Client: What is the target, and where is its site?

Consultant: It is a DUF695 domain-containing protein from Cytophagales, possibly a single domain of it. The site combines strands, loops and a helix, with both nonpolar and charged side chains.

Client: The target sequence is: MSYDFAIVGGTFNSYTFQTANLIVYEVKFKPTPYLFGESSSFAPHVYEFSIIVANNPTAANPAFDDRTSHTIAAIFTSFFNRSDELIIIYICDSSDGRQLTRKRKFNSWFYSFVDEDFVKYDDILRDVNGEKYPVALILKEQNPYKAQIISEFIALIGGYNVGK

The starting binder, an 82-residue minibinder, is: MSKKEEALKLLKQIIEIAKEIGDEELVKDAEEVYEEAKKVDESEEEILEMIVLELEDIKETQPKVPVRARFFLRAGKKFLRQ

Modelled complex:
């Protein structure tokens, strides 16, 4: 079962919901058509997906319960129902140094709750100290740009990591 | 205020935040985008609106996720150069 969520919309195509313990999440699909740098037919379909804790009145780090997981999956599916051409970039939150833990939780969520029609390709951004920051490319299996986007994603992350 | 002026103001703010936290790589990346943004003609409204949107997002998140900020700034730099 999912929580009720509100469609906020706006430039970031955002959604919000509140959990039973009063944590407020914002889920955003930010347009990033410039991200691959060169003019391409898929550029208008590129978005960054992010999950933000907008308010947490509890004393603890938020736990990702099943109801929250179902809600985020429903939001994700709702956004993707518009087109088979949508392309998602996800960058794990690294603000508290727990980005590898967040990667594992995101992967668990993705493979447990997201429709098998979606595929995910993982990679790593590295900082100057060698710290790892997980990123993912997510799209539908039938996306007409799938092969091109995977190639461009590999090039994008590789270029960042060699200092380009 | 024009979109170009708005973009340049946001970049100056990001540069100041980066200096306050001591992230020299973020300062360099933001300064490089600033120089590229100065070259954009004010008539390029779609480009400028896109960049303003990204810069607002970076400013909101920058203290928490510096690698994400640098990633998008470098992508923005390449975009503006083409």
């Amino acid at each position: 079962m999912s929580y009720d969520f509100a469609i906020v919309g706006g430039t970031f195509n955002s959604y919000t919901f509140q959990t039973a313990n009063l944590i407020v999440y914002e889920v955003k699909f930010k347009p990033t058509p410039y991200l691959f740098g060169e003019s391409s037919s898929f550029a208008p379909h590129v978005y960054e997906f992010s999950i933000i804790v907008a308010n947490n009145p509890t004393a603890a780090n938020p736990a990702f319960d099943d109801r929250t997981s179902h809600t985020i999956a429903a939001i994700f599916t709702s956004f993707f129902n518009r087109s088979d051409e949508l392309i998602i970039i996800y960058i794990c939150d690294s603000s508290d140094g727990r980005q590898l833990t967040r990667k594992r939780k995101f992967n668990s969520w993705f493979y447990s709750f997201v429709d098998e029609d979606f595929v995910k390709y993982d990679d790593i951004l590295r900082d100057v100290n060698g710290e790892k920051y997980p990123v993912a490319l997510i799209l539908k299996e039938q996306n007409p740009y799938k092969a091109q986007i995977i190639s461009e994603f590999i090039a994008l992350i590789g270029g960042y990591n060699v200092g380009k | 205020m024009s979109k170009k002026e708005e973009a340049l103001k946001l970049l100056k703010q990001i540069i100041e935040i980066a200096k306050e936290i001591g992230d020299e790589e973020l300062v360099k990346d933001a300064e490089e985008v600033y120089e590229e943004a100065k070259k954009v003609d004010e008539s390029e409204e779609e480009i400028l609106e896109m960049i303003v949107l990204e810069l607002e997002d970076i400013k909101e998140t920058q203290p928490k996720v510096p690698v994400r900020a640098r990633f998008f700034l470098r992508a923005g730099k390449k975009f503006l150069r083409q």

What supports your answers about replacements in this binder?

Consultant: Every structure and verdict is computed, with no experiment behind it. Each design is compared with the current lead, initially the starting binder.

Client: What is the expected effect of arginine 70 to glutamine with phenylalanine 72 to serine?

Consultant: Binding is expected to fall sharply, and the binder cannot be placed reliably. Arg70 only grazes the target, but Phe72 lies against target Thr32, Tyr34, Leu35, Glu48 and Ile91. A small, polar serine probably cannot fill that space.

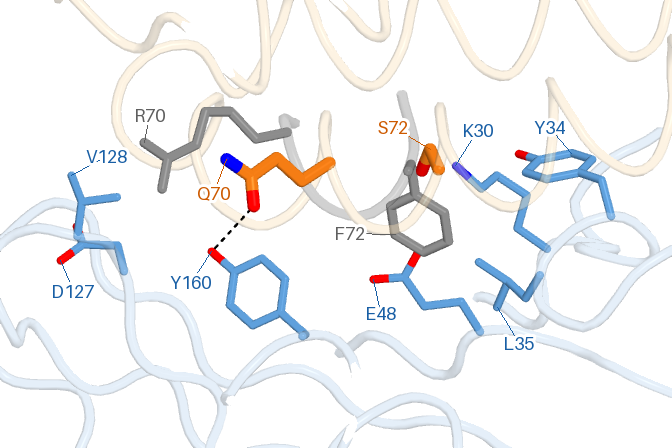
Arginine 70 to glutamine and phenylalanine 72 to serine near target Tyr34, Leu35 and Tyr160, with old side chains gray, new ones orange and target residues blue. In every panel, a dashed line is a polar contact in that particular model; the text counts only contacts that most of the models share.

Client: Does arginine 70 to isoleucine with phenylalanine 79 to tryptophan make the binder less effective?

Consultant: Yes, far less in the prediction, again without a trustworthy pose. Both sit in helix 4, where Phe79 rests on target Tyr34. The larger ring may not fit, or losing the arginine may matter.

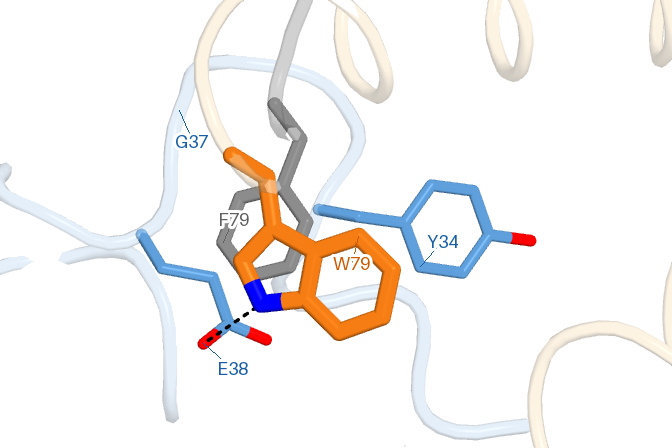
Phenylalanine 79 to tryptophan beside target Tyr34, Gly37 and Glu38.

Client: Does arginine 70 to glutamine with glutamine 82 to isoleucine retain, exceed or fall short of the current lead's binding?

Consultant: It is predicted to fall far short, with no dependable placement. Both original residues only brush the target, so contacts explain little. The recurring loss of Arg70 is suspicious, though it is never replaced alone.

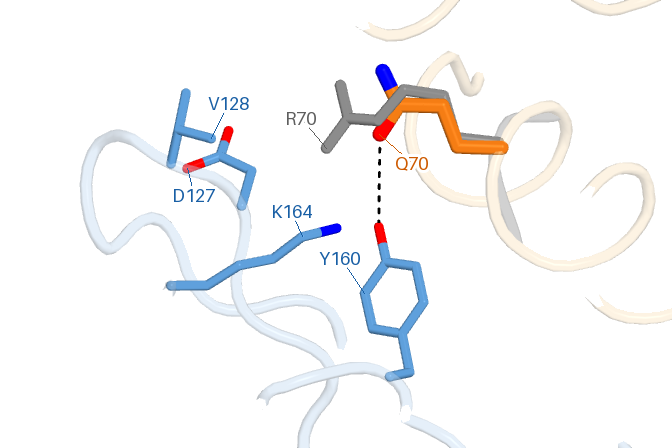
Arginine 70 to glutamine near target Asp127, Val128 and Tyr160.

Client: Would phenylalanine 71 to methionine with lysine 78 to methionine mature affinity?

Consultant: No, predicted affinity erodes badly, and the pose is uncertain. Lys78 has no steady contact, whereas Phe71 fills a hydrophobic patch of target Leu35, Ile91, Leu125, Leu156, Ile157 and Tyr160. Flexible methionine may fill it poorly.

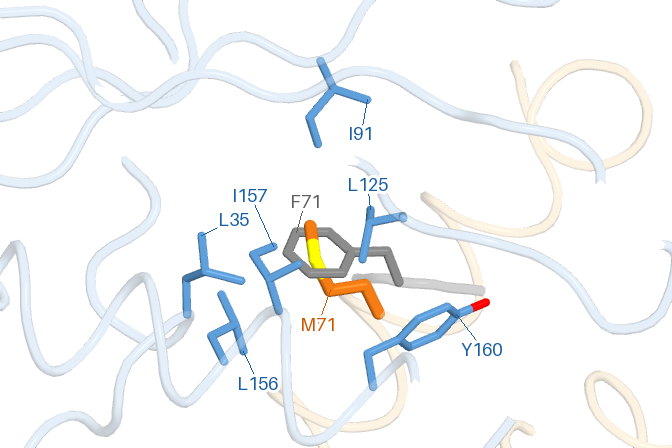
Phenylalanine 71 to methionine among target Leu35, Ile91, Leu125, Leu156 and Tyr160.

Client: If glutamate 56 to lysine and valine 65 to asparagine were the only differences, would binding stay the same?

Consultant: No, modelled binding rises greatly, and this becomes the current lead. Val65, in the loop before helix 4, skims target Asp93 and Ser94; Asn65 hydrogen-bonds to Ser94. An amide plausibly suits that polar loop better. Position 56 makes no steady contact either way, but its charge reversal could contribute. Elsewhere, binder Ile47 gains contact with target Pro33 and Tyr34, while binder Glu54 lets go of Tyr34.

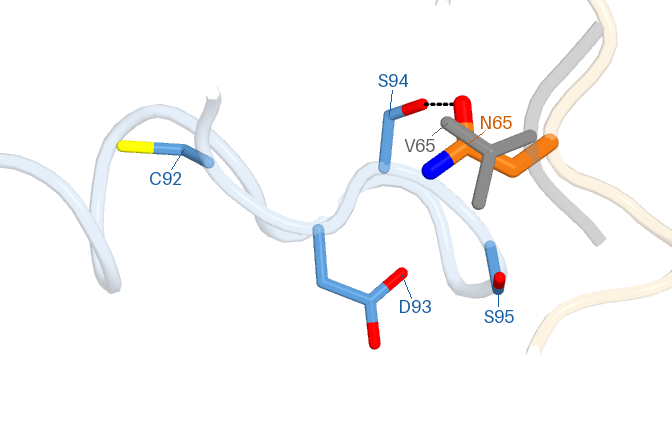
Valine 65 to asparagine beside target Cys92, Asp93, Ser94 and Ser95.

Client: Does leucine 53 to glutamate with phenylalanine 71 to leucine leave binding unchanged?

Consultant: No, predicted binding drops steeply. In helix 3, Leu53 leans on target Phe12, a nonpolar contact that glutamate gives up. Leu71 stays in the hydrophobic patch but no longer reaches target Ile91 or Ile157. Either loss could matter.

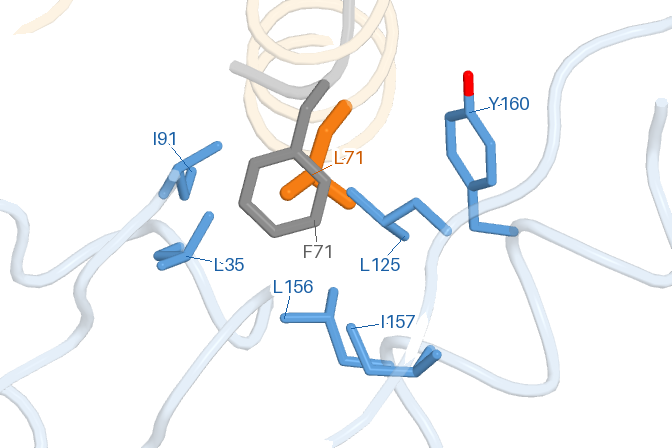
Phenylalanine 71 to leucine among target Leu35, Ile91, Leu125 and Ile157.

Client: What should I expect from leucine 53 to aspartate with glutamine 62 to alanine?

Consultant: Much weaker predicted binding. Asp53 loses target Phe12, and Ala62 loses the glutamine's contact with target Asp93. Both acids tried at 53 abandon the aromatic ring, suggesting that a nonpolar residue fits better there.

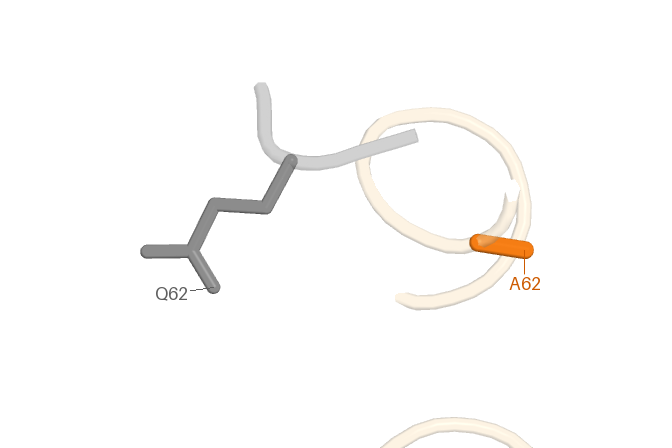
Glutamine 62 to alanine, with the old binder laid onto the new pose and no target residue close enough to draw.

Client: Does phenylalanine 71 to leucine with glycine 76 to tryptophan render the binder less effective?

Consultant: No, it is predicted to be more effective and becomes the current lead, keeping Lys56 and Asn65. Gly76 hardly reaches target Tyr34, while Trp76 lays a broad ring against it. Leu71 holds target Leu35, Leu125, Leu156 and Tyr160. Binder Glu54 regains its hydrogen bond to Tyr34, though Ile47 loses its contacts. Leucine is evidently tolerable at 71 here, which points suspicion at Glu53 earlier, but neither replacement can claim this gain alone.

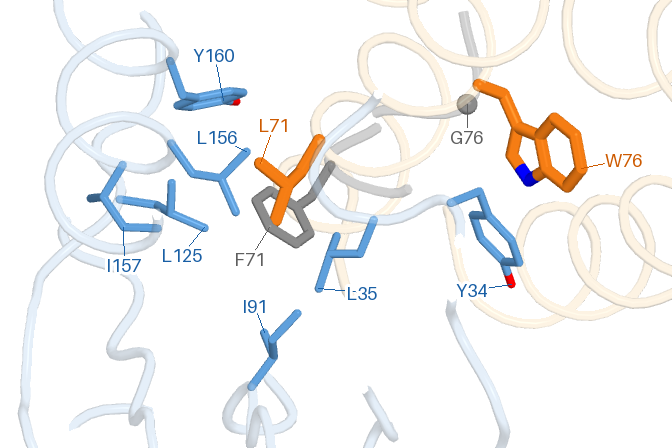
Phenylalanine 71 to leucine and glycine 76 to tryptophan with target Tyr34, Leu35, Leu125 and Tyr160.

Client: How does aspartate 57 to phenylalanine with arginine 70 to isoleucine compare with the current lead?

Consultant: Its modelled binding falls far short. Phe57 merely touches target Lys30, where Asp57 forms a salt bridge. In the current lead Arg70 hydrogen-bonds to target Tyr160; Ile70 offers only nonpolar contact with Tyr160 and Leu125. Packing seems a poor substitute for these polar links.

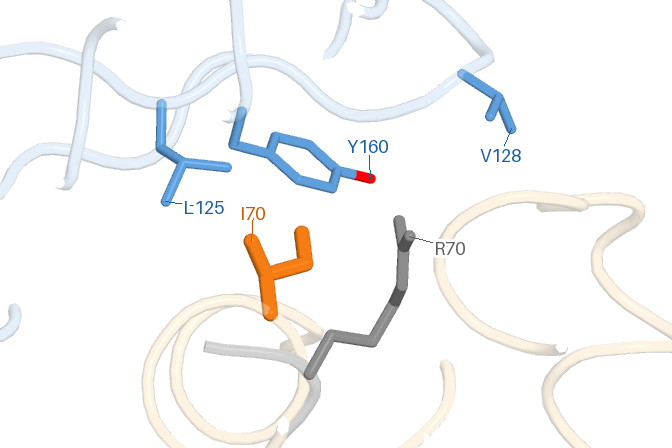
Arginine 70 to isoleucine near target Leu125, Val128 and Tyr160.

Client: Is leucine 53 to lysine with arginine 68 to histidine an affinity-maturing change?

Consultant: No, computed affinity erodes considerably. Position 53 now barely meets the target with either residue. Arg68, in helix 4, forms a salt bridge with target Glu48; the shorter, mostly neutral histidine makes a hydrogen bond instead. Losing that charge pairing may outweigh any relief of repulsion from target Lys30.

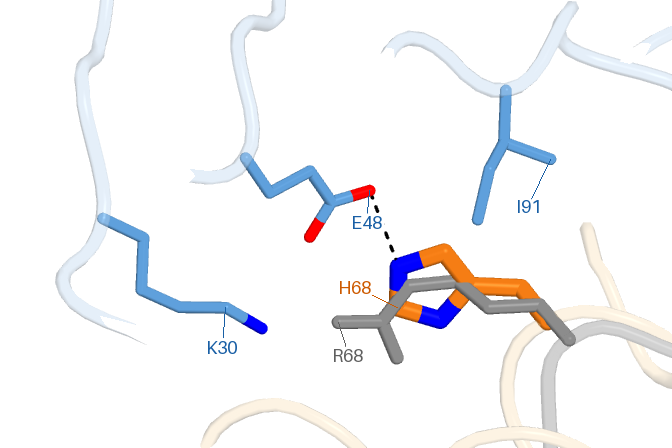
Arginine 68 to histidine beside target Lys30, Glu48 and Ile91.

Client: With only isoleucine 51 to leucine and asparagine 65 to glutamine, would binding remain the same?

Consultant: Yes, about the same in the prediction, so the current lead stays. Position 51 has no steady contact either way. Asn65 hydrogen-bonds to target Ser94 and the Cys92 backbone; Gln65 bonds to the Ser94 backbone and touches Asp93 and Ser95. Either amide appears to suit this loop.

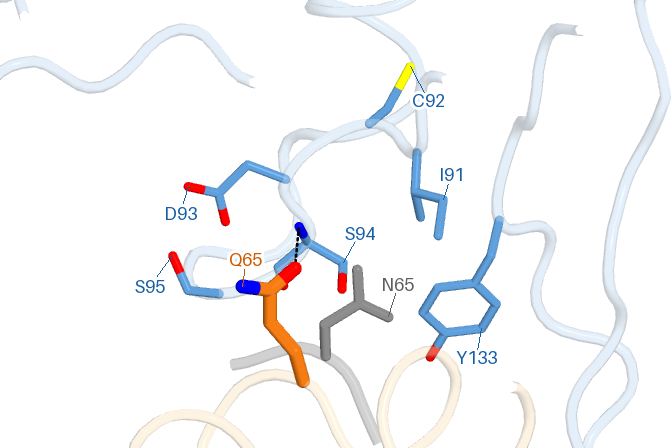
Asparagine 65 to glutamine beside target Cys92, Asp93, Ser94 and Ser95.

Client: Is binding unchanged by proline 66 to tyrosine with phenylalanine 72 to leucine?

Consultant: No, it is expected to go down substantially. Tyr66 adds hydrogen bonds to target Asp127 and Tyr133, where proline has no steady contact. But Leu72 only grazes the surface that Phe72 covers, and binder Leu71 loses target Leu35. The ring's bulk probably matters, and proline may also help start helix 4.

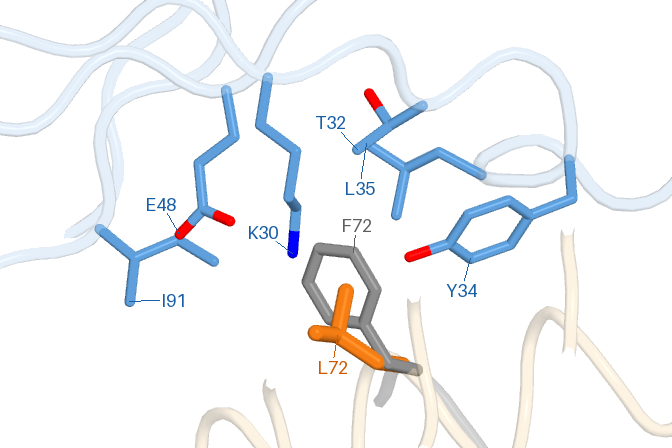
Phenylalanine 72 to leucine near target Thr32, Tyr34, Leu35 and Ile91.

Client: What is the expected effect of valine 67 to alanine with phenylalanine 79 to leucine?

Consultant: Binding is expected to diminish greatly. Val67 nestles among target Leu125, Asp127, Tyr133 and Tyr160, and alanine keeps only Tyr133. Leu79 scarcely reaches target Tyr34, which Phe79 covers. Shrinking them likely loosens both ends of helix 4 against the target.

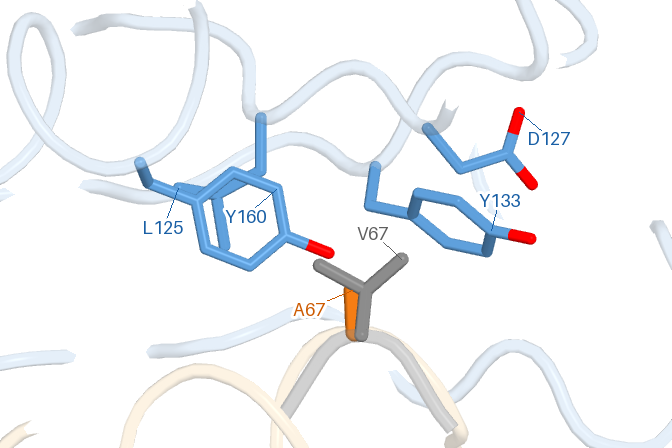
Valine 67 to alanine among target Leu125, Asp127, Tyr133 and Tyr160.

Client: Does valine 67 to isoleucine with lysine 78 to arginine make binding less effective?

Consultant: Yes, far less, according to the prediction. Ile67 keeps valine's partners, while Arg78 leaves target Gly37 and brushes Leu35 and Leu156. Binder Asp57 also comes near the like-charged target Glu48. These modest shifts do not readily explain so large a drop.

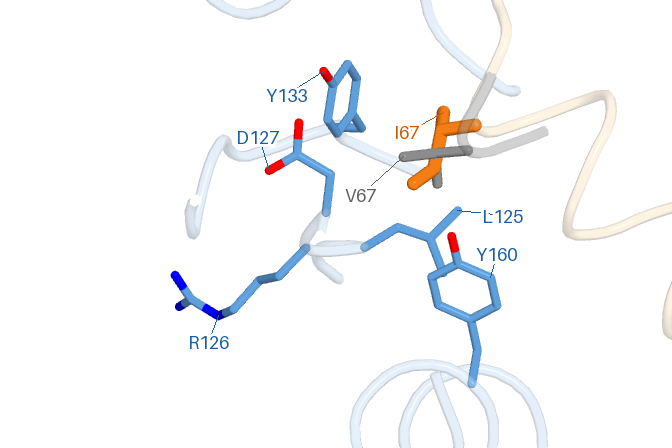
Valine 67 to isoleucine among target Leu125, Asp127, Tyr133 and Tyr160.

Client: Does glutamate 54 to tyrosine with lysine 64 to asparagine retain the current lead's binding?

Consultant: No, it is predicted to fall far below it. Asn64 preserves the backbone hydrogen bonds to target Ser94 and Ser95. Tyr54 touches target Tyr34 and bonds to the Pro31 backbone, but forfeits glutamate's salt bridge with Lys30 and hydrogen bond to Tyr34, a plausible cause.

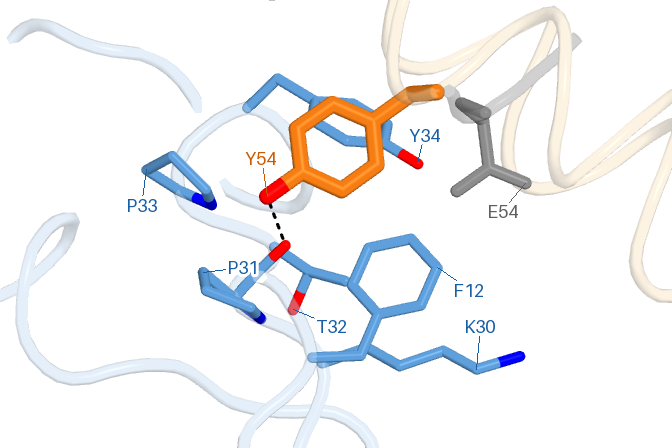
Glutamate 54 to tyrosine near target Lys30, Pro31 and Tyr34.

Client: Would glutamate 54 to leucine with arginine 68 to aspartate mature affinity?

Consultant: No, modelled affinity erodes severely, and no credible pose emerges. Leucine cannot pair with target Lys30, and aspartate would put a negative charge by target Glu48. Removing these salt bridges probably undermines the charge match.

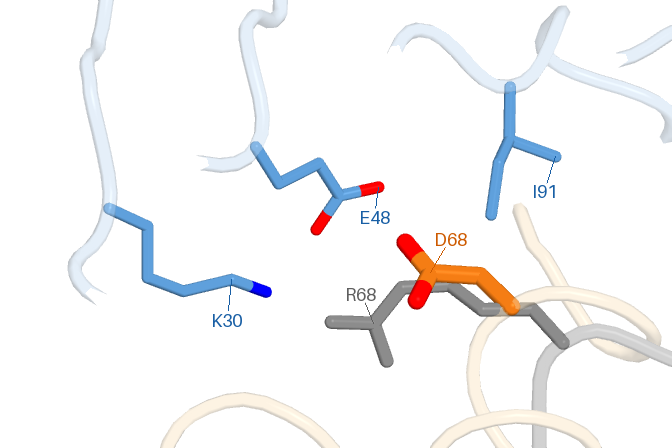
Arginine 68 to aspartate near target Lys30, Glu48 and Ile91.

Client: If lysine 64 to glutamine and leucine 71 to methionine were the only differences, would binding hold steady?

Consultant: No, predicted binding decreases greatly. Gln64 keeps the backbone hydrogen bonds. Met71 gains target Ile91 but loses Leu35 and Leu156, echoing the earlier doubt about methionine here. Losing lysine's charge might also count.

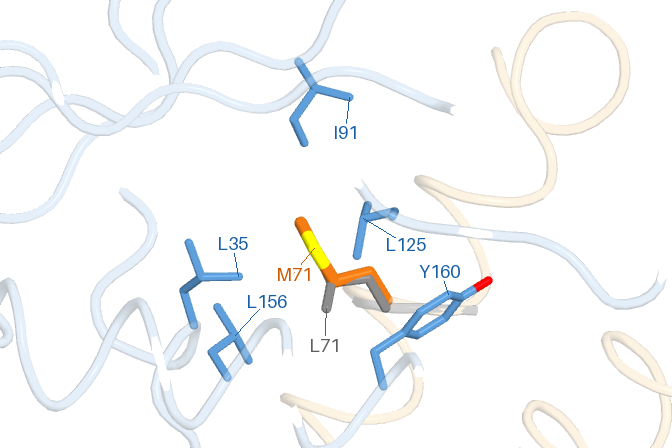
Leucine 71 to methionine among target Leu35, Ile91, Leu125, Leu156 and Tyr160.

Client: Which design is best overall?

Consultant: The one carrying glutamate 56 to lysine, valine 65 to asparagine, phenylalanine 71 to leucine and glycine 76 to tryptophan. It is predicted to bind far better than the start, with a confidently modelled interface.

Its sequence is: MSKKEEALKLLKQIIEIAKEIGDEELVKDAEEVYEEAKKVDESEEEILEMIVLELKDIKETQPKNPVRARLFLRAWKKFLRQ

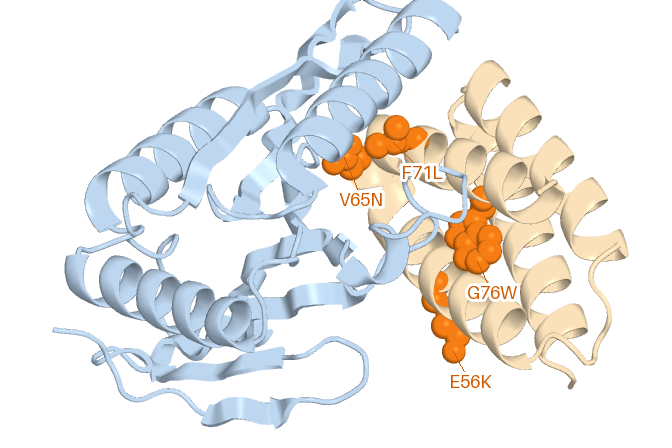
The whole final complex, with the target pale blue, the binder pale orange and side chains that differ from the start as orange spheres.

Client: What does this target want from a binder?

Consultant: The predictions favor a hydrophobic face on helix 4: valine at 67 against target Leu125 and Tyr133, leucine or phenylalanine at 71 between target Leu35 and Tyr160, and Phe72, Trp76 and Phe79 around target Tyr34. Around it they favor matched polar partners: Glu54 and Asp57 for target Lys30, Arg68 for target Glu48, Arg70 for target Tyr160, and an amide at 65 for the target's Ser94 loop.

They disfavor charge at 53, methionine at 71, smaller side chains at 67, 72 or 79, and trading salt bridges for packing. Because the replacements come in pairs, each preference remains an inference.